# Designing a nanobody against a DUF222 protein

The target is a DUF222 domain-containing protein from Actinomycetes, and the sequence used may be just one domain of it. The binding site spans several helices and neighbouring loops, mixing charged side chains with aromatic and nonpolar surface. All structures and binding effects described here are computed, not measured.

Target sequence: MTSFAGWSAAELTALAKALHEARFAHEPNDSLVWQSPTVIDLHVAALQELERRRPRRPGSGAPSNGERWLRWRGRPEQEVVVRNLARDPELLQRCRDEGAPFVRALLRPFILEDADVDAILSQARATDRWPDGDADSDERTPAP

Starting nanobody: EVQLVESGGGLVQAGGSLRLSCVASGISSLGDYLAWYRQPPGNERDWVATIYHGGTTYADSVKGRFTVSRDNAKNTLYLQMNSLEPEDTATYYCWDFWEDIWGQGTLVTVSS

A model of the two together, with the target as the first chain:
């Protein structure tokens, strides 16, 4: 199953996109899918194989701020992950108890620095308290 | 070969506005995971904004001033840049995550 011998880059891309959407693109995600070790392992395998196949592009340059292909920072999916964690108190508590290694494993193969992990966990706690009843936290900000 | 082509750069006064465009050549459509980066003169390329399935994120330095959007009918990614400042001077690039391809860049110069 994890052998991609004979798969084209296009076939791998389609698989990786489908698995990425299943894990990250929709809200609410199906908890049996986005947390599934089987789904995660297949997603990891597809993305890693695509990364291995990519030629180094002349002049394209890796971004200096750590914007590797699989870097987590700057991804809009963080909002979906935060809301899914807020919705699943047992998983969120496990993320807090086990810390960064567990969060990184859950979001494989994406590369998270400690600040990325902290942001996710901090935002999940704030979203869990949403709404806090403060009218100024609404999209409207009327004068007092 | 697939290439991304940016356009809309130029010289603009501080406080002005500019809209950049990015289109794909040689393919039927842009992907669904796109970003803008910029490279200030003599500096490294910095992330500006990302769009994926309608979700958007922005670098702190551009929040509230820049808007990333796409028009699927025109197969075009946009960056609307308002309240431009001299520090926004850079070559701006679009990037397609799934294809890992970059455009050639379009130069934006903001004069004081």
């Amino acid at each position: 199953m994890t052998s991609f011998a004979g798969w084209s880059a296009a076939e791998l891309t389609a698989l990786a996109k489908a698995l990425h959407e299943a894990r990250f693109a929709h809200e609410p995600n199906d908890s049996l899918v986005w947390q599934s070790p089987t789904v995660i392992d297949l997603h990891v395998a597809a993305l890693q194989e695509l990364e291995r196949r990519r030629p180094r592009r002349p002049g394209s340059g890796a971004p200096s701020n750590g914007e590797r292909w699989l870097r987590w920072r700057g991804r809009p999916e963080q909002e979906v992950v935060v809301r899914n964690l807020a919705r699943d108190p047992e998983l969120l508590q496990r993320c807090r108890d086990e810390g960064a290694p567990f969060v990184r494993a859950l979001l494989r193969p994406f590369i998270l620095e400690d600040a990325d992990v902290d942001a996710i966990l901090s935002q999940a706690r704030a979203t869990d308290r949403w709404p806090d009843g403060d009218a100024d936290s609404d999209e409207r900000t009327p004068a007092p | 070969e697939v290439q991304l082509v940016e356009s809309g750069g130029g010289l603009v006064q501080a406080g002005g506005s500019l809209r950049l465009s990015c289109v794909a050549s040689g393919i039927s459509s842009l992907g669904d995971y796109l970003a803008w980066y910029r490279q200030p003169p003599g500096n490294e390329r910095d992330w500006v904004a990302t769009i994926y399935h309608g979700g958007t994120t922005y670098a702190d330095s551009v929040k509230g001033r820049f808007t990333v959007s796409r028009d699927n009918a025109k197969n075009t990614l946009y960056l609307q840049m308002n309240s431009l400042e001299p520090e926004d001077t850079a070559t701006y690039y679009c990037w397609d995550f799934w294809e890992d391809i970059w455009g050639q860049g379009t130069l934006v110069t903001v004069s004081s």

Residues are numbered sequentially along each chain, not by an antibody scheme. Every swap is in the binder, and each design is built on and compared with the baseline, the best design so far.

## The surface around target Trp69 and Gly74

Q: What happens with Tyr33→Gln in CDR1 and Thr57→Phe in CDR2?

A: Predicted binding is much weaker, and the starting design remains the baseline. Tyr33 packs against and hydrogen-bonds to target Arg75 and Glu77, while Thr57 bonds to the backbone of target Gly74. The swaps remove a ring from one position and a hydroxyl from the other. No reliable pose emerges, and either could be responsible.

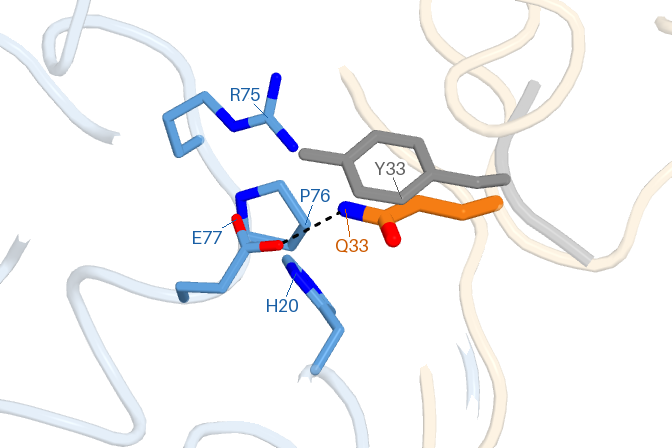
Tyr33→Gln near target Arg75 and Glu77, with the old side chain gray, the new one orange and target residues blue. Dashes in these pictures mark polar contacts in a single prediction; the text counts only contacts that most of the models share.

Q: How do Phe97→Met and Glu99→Gly, both in CDR3, fare?

A: The pair is favored by the calculation and is carried forward. Phe97 touches target Trp69, Arg75 and Phe110, whereas methionine keeps only the packing on Trp69. Glu99 merely grazes target Arg54, and glycine has no lasting contact. Elsewhere, binder Asp32 gains a salt bridge to target Lys17. The loop may settle more comfortably, but neither swap can be credited alone.

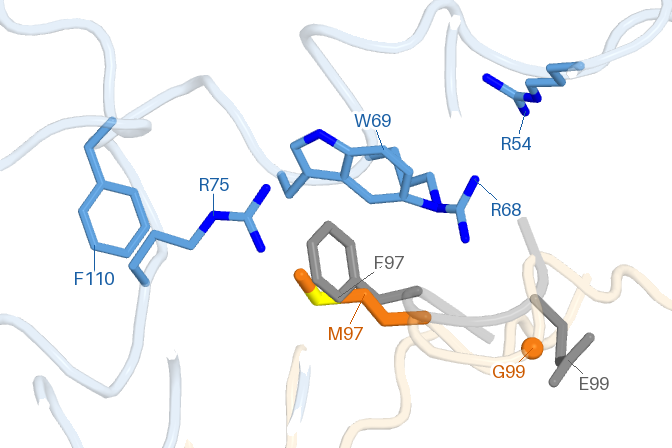
Phe97→Met and Glu99→Gly with target Arg54, Trp69 and Arg75.

Q: What about Thr57→Arg in CDR2 with Trp98→Phe in CDR3?

A: This design is predicted to bind far more weakly, so it is dropped. Arginine replaces the short side chain bonded to target Gly74, and phenylalanine offers less surface than the tryptophan lying on target Ala16, Lys17 and His20. With no dependable pose, the cause remains open.

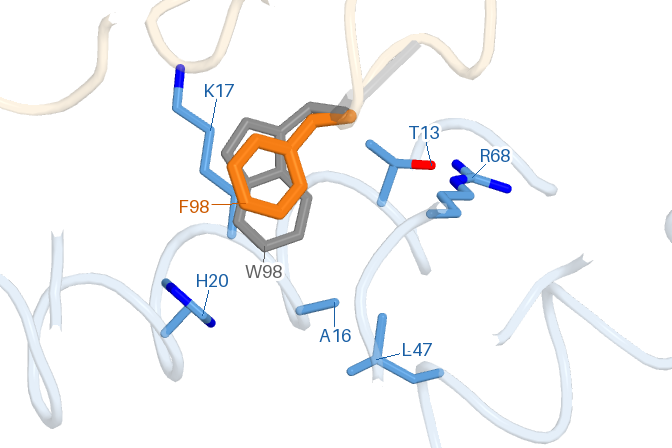
Trp98→Phe, overlaid on the earlier pose, near target Ala16, Lys17 and His20.

## CDR2 and the ridge at target Pro76

Q: What does Tyr52→Phe, removing one hydroxyl from CDR2, do?

A: The modelled interaction gets much weaker, and tyrosine stays. Phenylalanine keeps the packing on target Pro76 and Glu77 and even adds His20, Phe24 and Ala25. The contacts do not explain the loss, though a wholly nonpolar ring may sit poorly among the nearby glutamates.

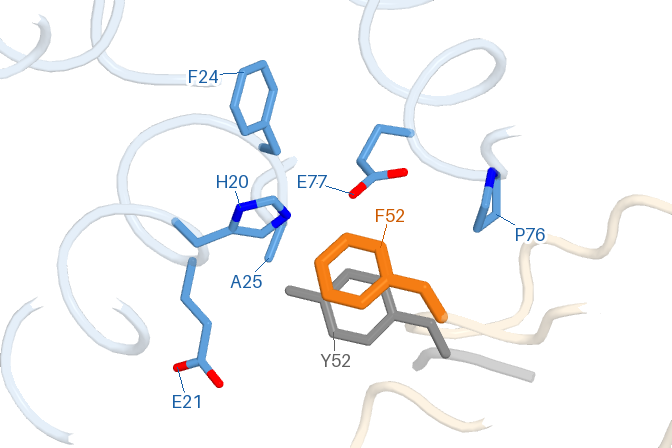
Tyr52→Phe among target His20, Phe24, Ala25, Pro76 and Glu77.

Q: How does His53→Lys in CDR2 fare alongside Met97→Gln in CDR3?

A: The pair is predicted to bind worse and is not kept. His53 only brushes target Glu21, whereas lysine forms a salt bridge with it. Glutamine retains methionine's packing on target Trp69 and adds a hydrogen bond to Arg75, while binder Thr57 loses its packing on target Gly74. The new polar contacts may not repay the cost of shedding water.

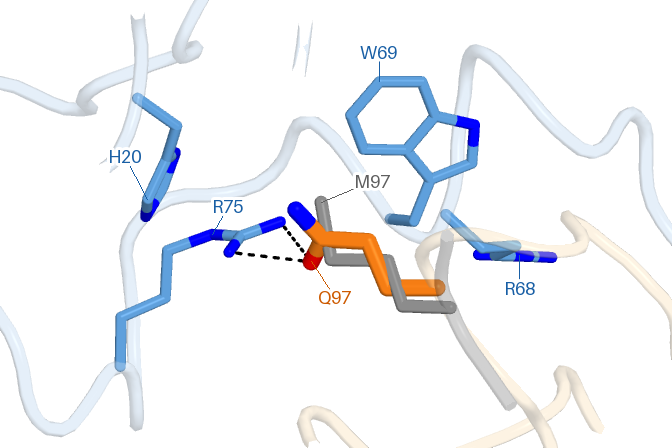
Met97→Gln beside target Trp69 and Arg75.

Q: What follows from Tyr52→His in CDR2 with Trp98→Gly in CDR3?

A: The calculation strongly disfavors them, leaving the baseline unchanged. One swap shrinks the ring on target Pro76 and Glu77, and the other deletes the ring on target Ala16, Lys17 and His20. Lost packing is a plausible cause, but there is no trustworthy pose to check.

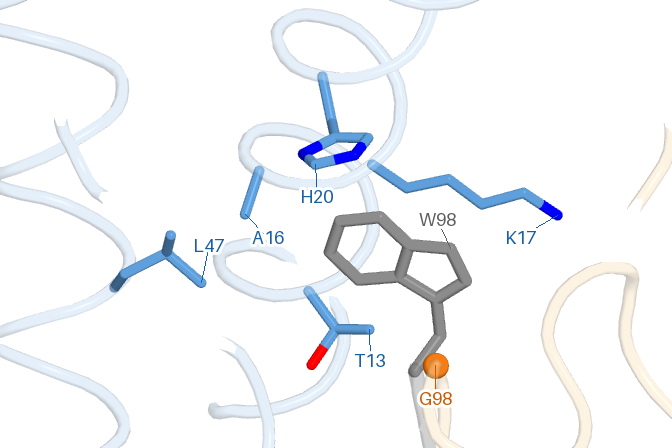
Trp98→Gly, overlaid on the earlier pose, near target Ala16, Lys17 and His20.

Q: What is the effect of Ser29→Thr in CDR1 and Gly55→Leu in CDR2?

A: Predicted binding is stronger, and both swaps join the baseline. Position 29 makes no lasting contact either way. Gly55 hardly reaches target Pro76, but leucine packs against it, a natural match for proline's nonpolar ring. Binder Tyr52, Trp95 and Met97 also gain packing on target Ala25, Pro63 and Arg68, respectively. Leucine is the likelier contributor, although it is not tested alone.

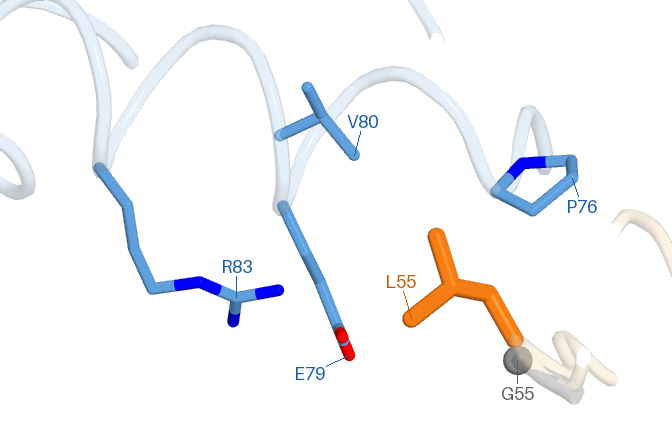
Gly55→Leu near target Pro76 and Val80.

Q: And Thr50→Ile, also in CDR2?

A: The design is predicted to bind more weakly, so threonine stays. Both side chains pack on target Pro76. Farther away, binder Trp98 loses its backbone hydrogen bond to target Arg68, and binder Asp100 loses its salt bridge to the same arginine. The extra bulk may nudge the binder enough to disturb CDR3.

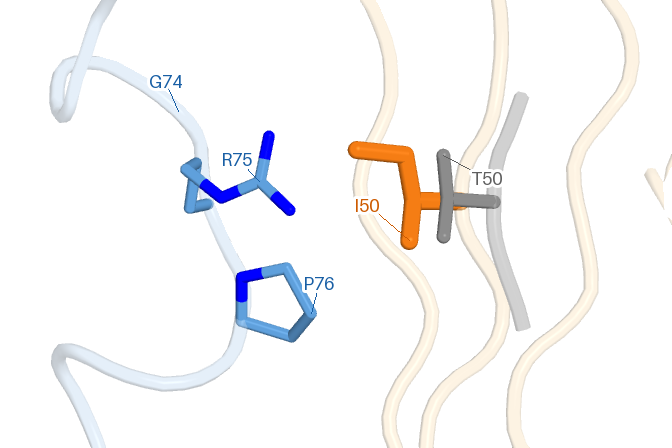
Thr50→Ile beside target Gly74, Arg75 and Pro76.

## The target's arginines and the helix bearing Lys17

Q: What does Asp100→Trp do in CDR3?

A: Predicted binding is far weaker, and the swap is discarded. Asp100 forms salt bridges with target Arg54 and Arg68. Tryptophan instead packs on target Leu47, Glu51, Arg54 and Gly66. The pose shifts, and binder Arg45 loses its hold on target Gly61. Added packing apparently cannot replace a negative charge between two arginines.

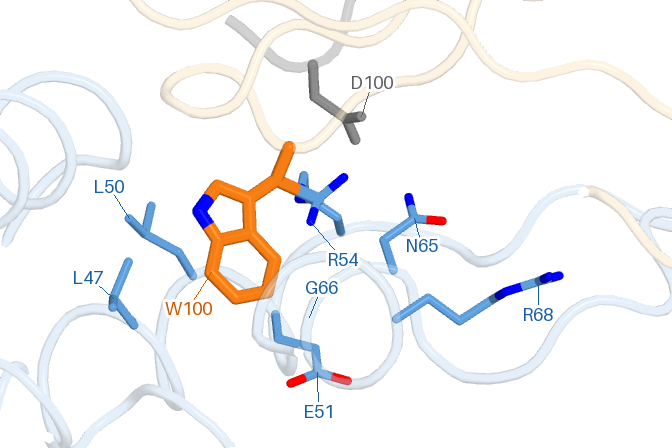
Asp100→Trp among target Leu47, Glu51, Arg54 and Arg68.

Q: How does Tyr52→Trp in CDR2 fare?

A: It is predicted to bind more tightly and becomes the baseline. Tryptophan keeps the packing on target Ala25, Pro76 and Glu77, trades His20 for Phe24, and hydrogen-bonds to Glu21. Binder Asp32 also no longer sits close to that like-charged glutamate. Given the phenylalanine result, this position seems to suit a large ring that carries a hydrogen-bond donor.

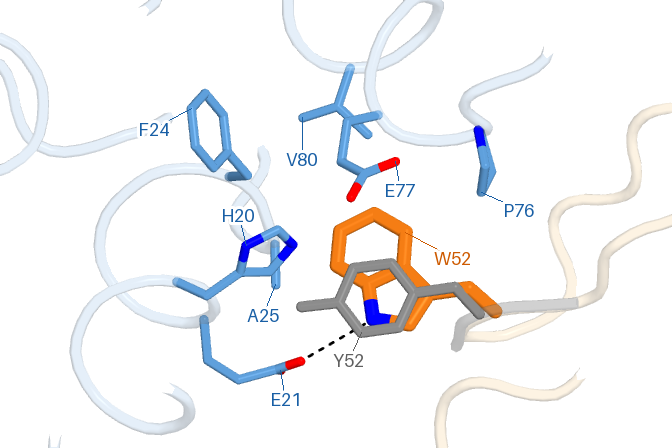
Tyr52→Trp with target Glu21, Phe24, Ala25, Pro76 and Glu77.

Q: What does Trp98→Gly do by itself?

A: The modelled interaction becomes much weaker, so tryptophan stays. In this baseline it packs on target Thr13, Ala16, Lys17, His20, Leu47 and Trp69, and its backbone bonds to Arg68. Glycine only skims Thr13, and the pose shifts. The ring probably serves as an anchor, which fits the earlier designs that replace it.

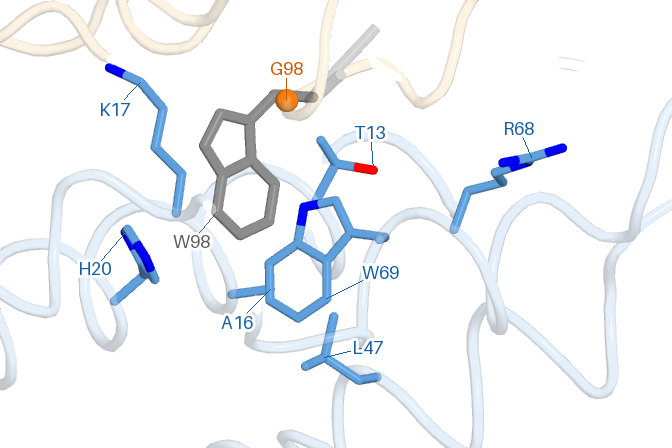
Trp98→Gly among target Thr13, Ala16, Lys17, His20, Leu47 and Trp69.

Q: What about Asp32→Gln in CDR1 with Trp98→Asp in CDR3?

A: This design is predicted to bind much worse and is set aside. Glutamine gives up Asp32's salt bridge to target Lys17, and the new Asp98 forms one instead. The charge pair effectively moves while most of tryptophan's packing disappears, which likely matters, although the swaps are not separated.

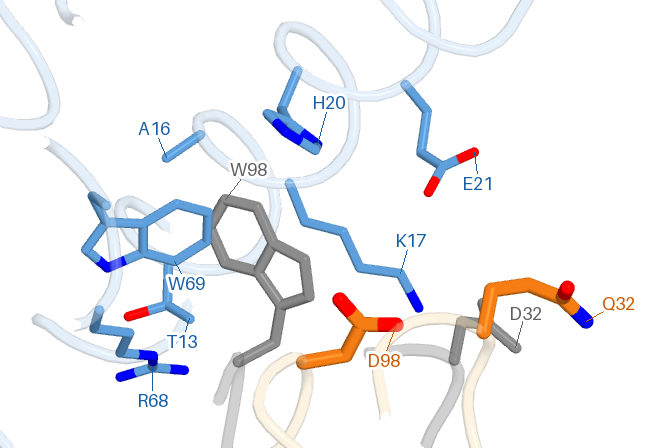
Trp98→Asp and Asp32→Gln near target Lys17, His20 and Glu21.

## The face around target Glu21 and Glu77

Q: What is the result of His53→Asp in CDR2?

A: The calculation disfavors it, and histidine stays. His53 now packs on and hydrogen-bonds to target Glu21, whereas aspartate only grazes Ala25. Binder Trp52 loses its own bond to Glu21 too. A carboxylate probably repels the glutamate, and it cannot normally donate a hydrogen bond.

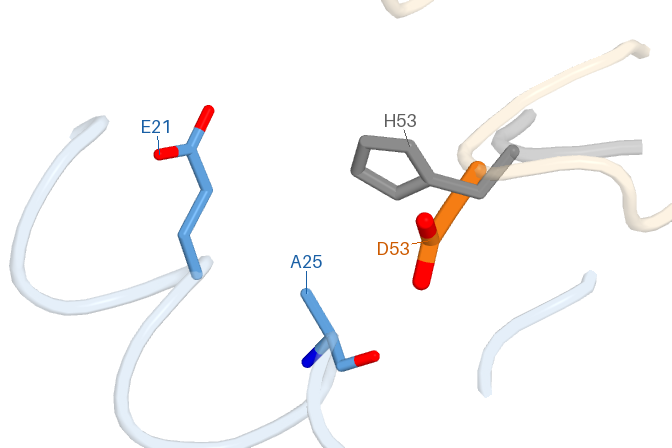
His53→Asp beside target Glu21 and Ala25.

Q: How do Trp52→Tyr and His53→Arg fare together?

A: Predicted binding is weaker, and neither swap is kept. Arginine replaces histidine's hydrogen bond to target Glu21 with a salt bridge, while tyrosine loses tryptophan's contacts with target Glu21 and Phe24. Undoing a previously favored swap could account for the decline, so arginine's own effect is uncertain.

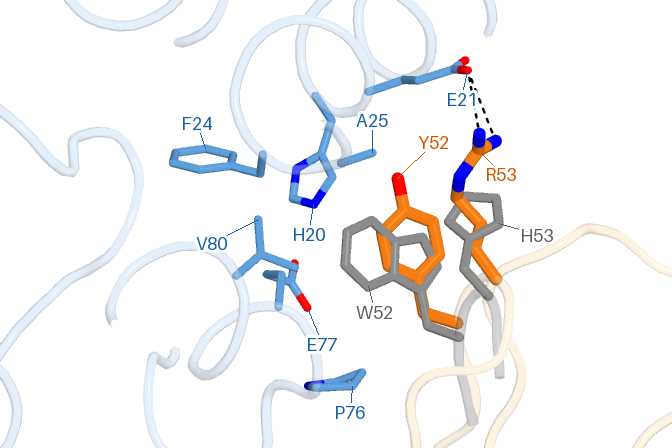
Trp52→Tyr and His53→Arg near target Glu21, Phe24 and Ala25.

Q: What happens with Tyr33→Arg in CDR1 and Asp100→Arg in CDR3?

A: The pair is strongly disfavored by the calculation, and the baseline holds. Tyr33 hydrogen-bonds to target Arg75 and Glu77, whereas Arg33 pairs with Glu77 but brings a like charge near Arg75. Arg100 loses aspartate's salt bridges to target Arg54 and Arg68. Both swaps put positive charge near target arginines, so repulsion may contribute at either site.

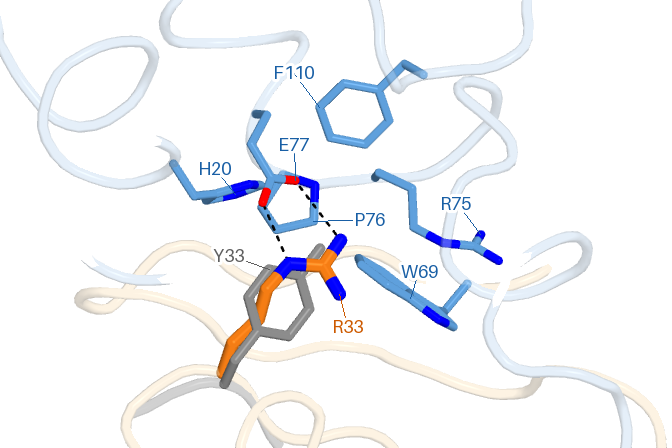
Tyr33→Arg near target Arg75, Pro76 and Glu77.

Q: What do His53→Arg and Thr57→Phe do in CDR2?

A: The modelled interaction gets far weaker, and the design is dropped. Arginine packs on target Ala25 without bonding to Glu21, and binder Trp52 also loses its bond there. Phenylalanine spreads from target Gly74 to Glu79 but gives up threonine's hydrogen bond to the Gly74 backbone. The lost bonds may outweigh the wider packing, though neither swap is isolated.

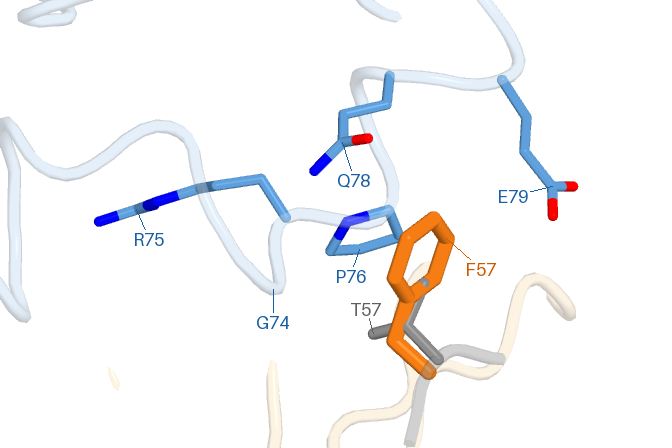
Thr57→Phe along target Gly74, Arg75, Pro76, Gln78 and Glu79.

## What the target wants from a binder

The best design carries Ser29→Thr, Tyr52→Trp, Gly55→Leu, Phe97→Met and Glu99→Gly. It is predicted to bind far better than the starting nanobody, with a confidently modelled interface.

Best design: EVQLVESGGGLVQAGGSLRLSCVASGISTLGDYLAWYRQPPGNERDWVATIWHGLTTYADSVKGRFTVSRDNAKNTLYLQMNSLEPEDTATYYCWDMWGDIWGQGTLVTVSS

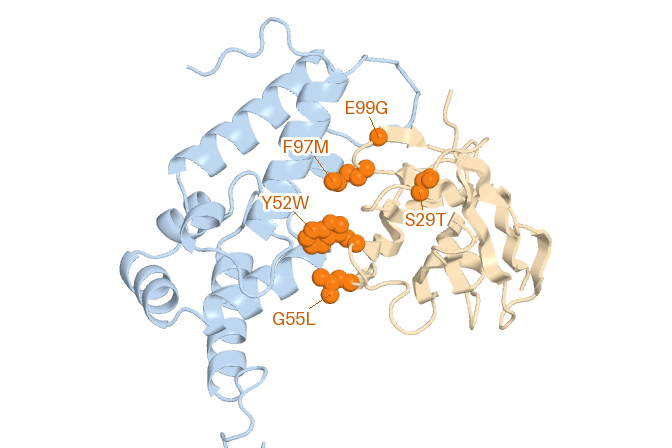
The final complex, with the target pale blue, the binder pale orange and the changed side chains as orange spheres.

In CDR3, the predictions favor a large aromatic anchor at position 98, against the target helix bearing Ala16, Lys17 and His20. They also favor a negative charge at 100, between target Arg54 and Arg68. In CDR2, they favor tryptophan at 52 and histidine at 53, both hydrogen-bonding to target Glu21, and the small threonine at 50 beside target Pro76.

Evidence from paired swaps is less direct. It supports Leu55 on target Pro76, Met97 on target Arg68 and Trp69, Thr57 at the target's Gly74 backbone, Tyr33 at target Arg75 and Glu77, and Asp32 opposite target Lys17.

The predictions argue against shrinking binder position 98, removing the charge at 100, or placing phenylalanine at 52, aspartate at 53 or isoleucine at 50. Several disfavored designs gain packing or a salt bridge, so a new contact should be weighed against what is lost across the whole interface.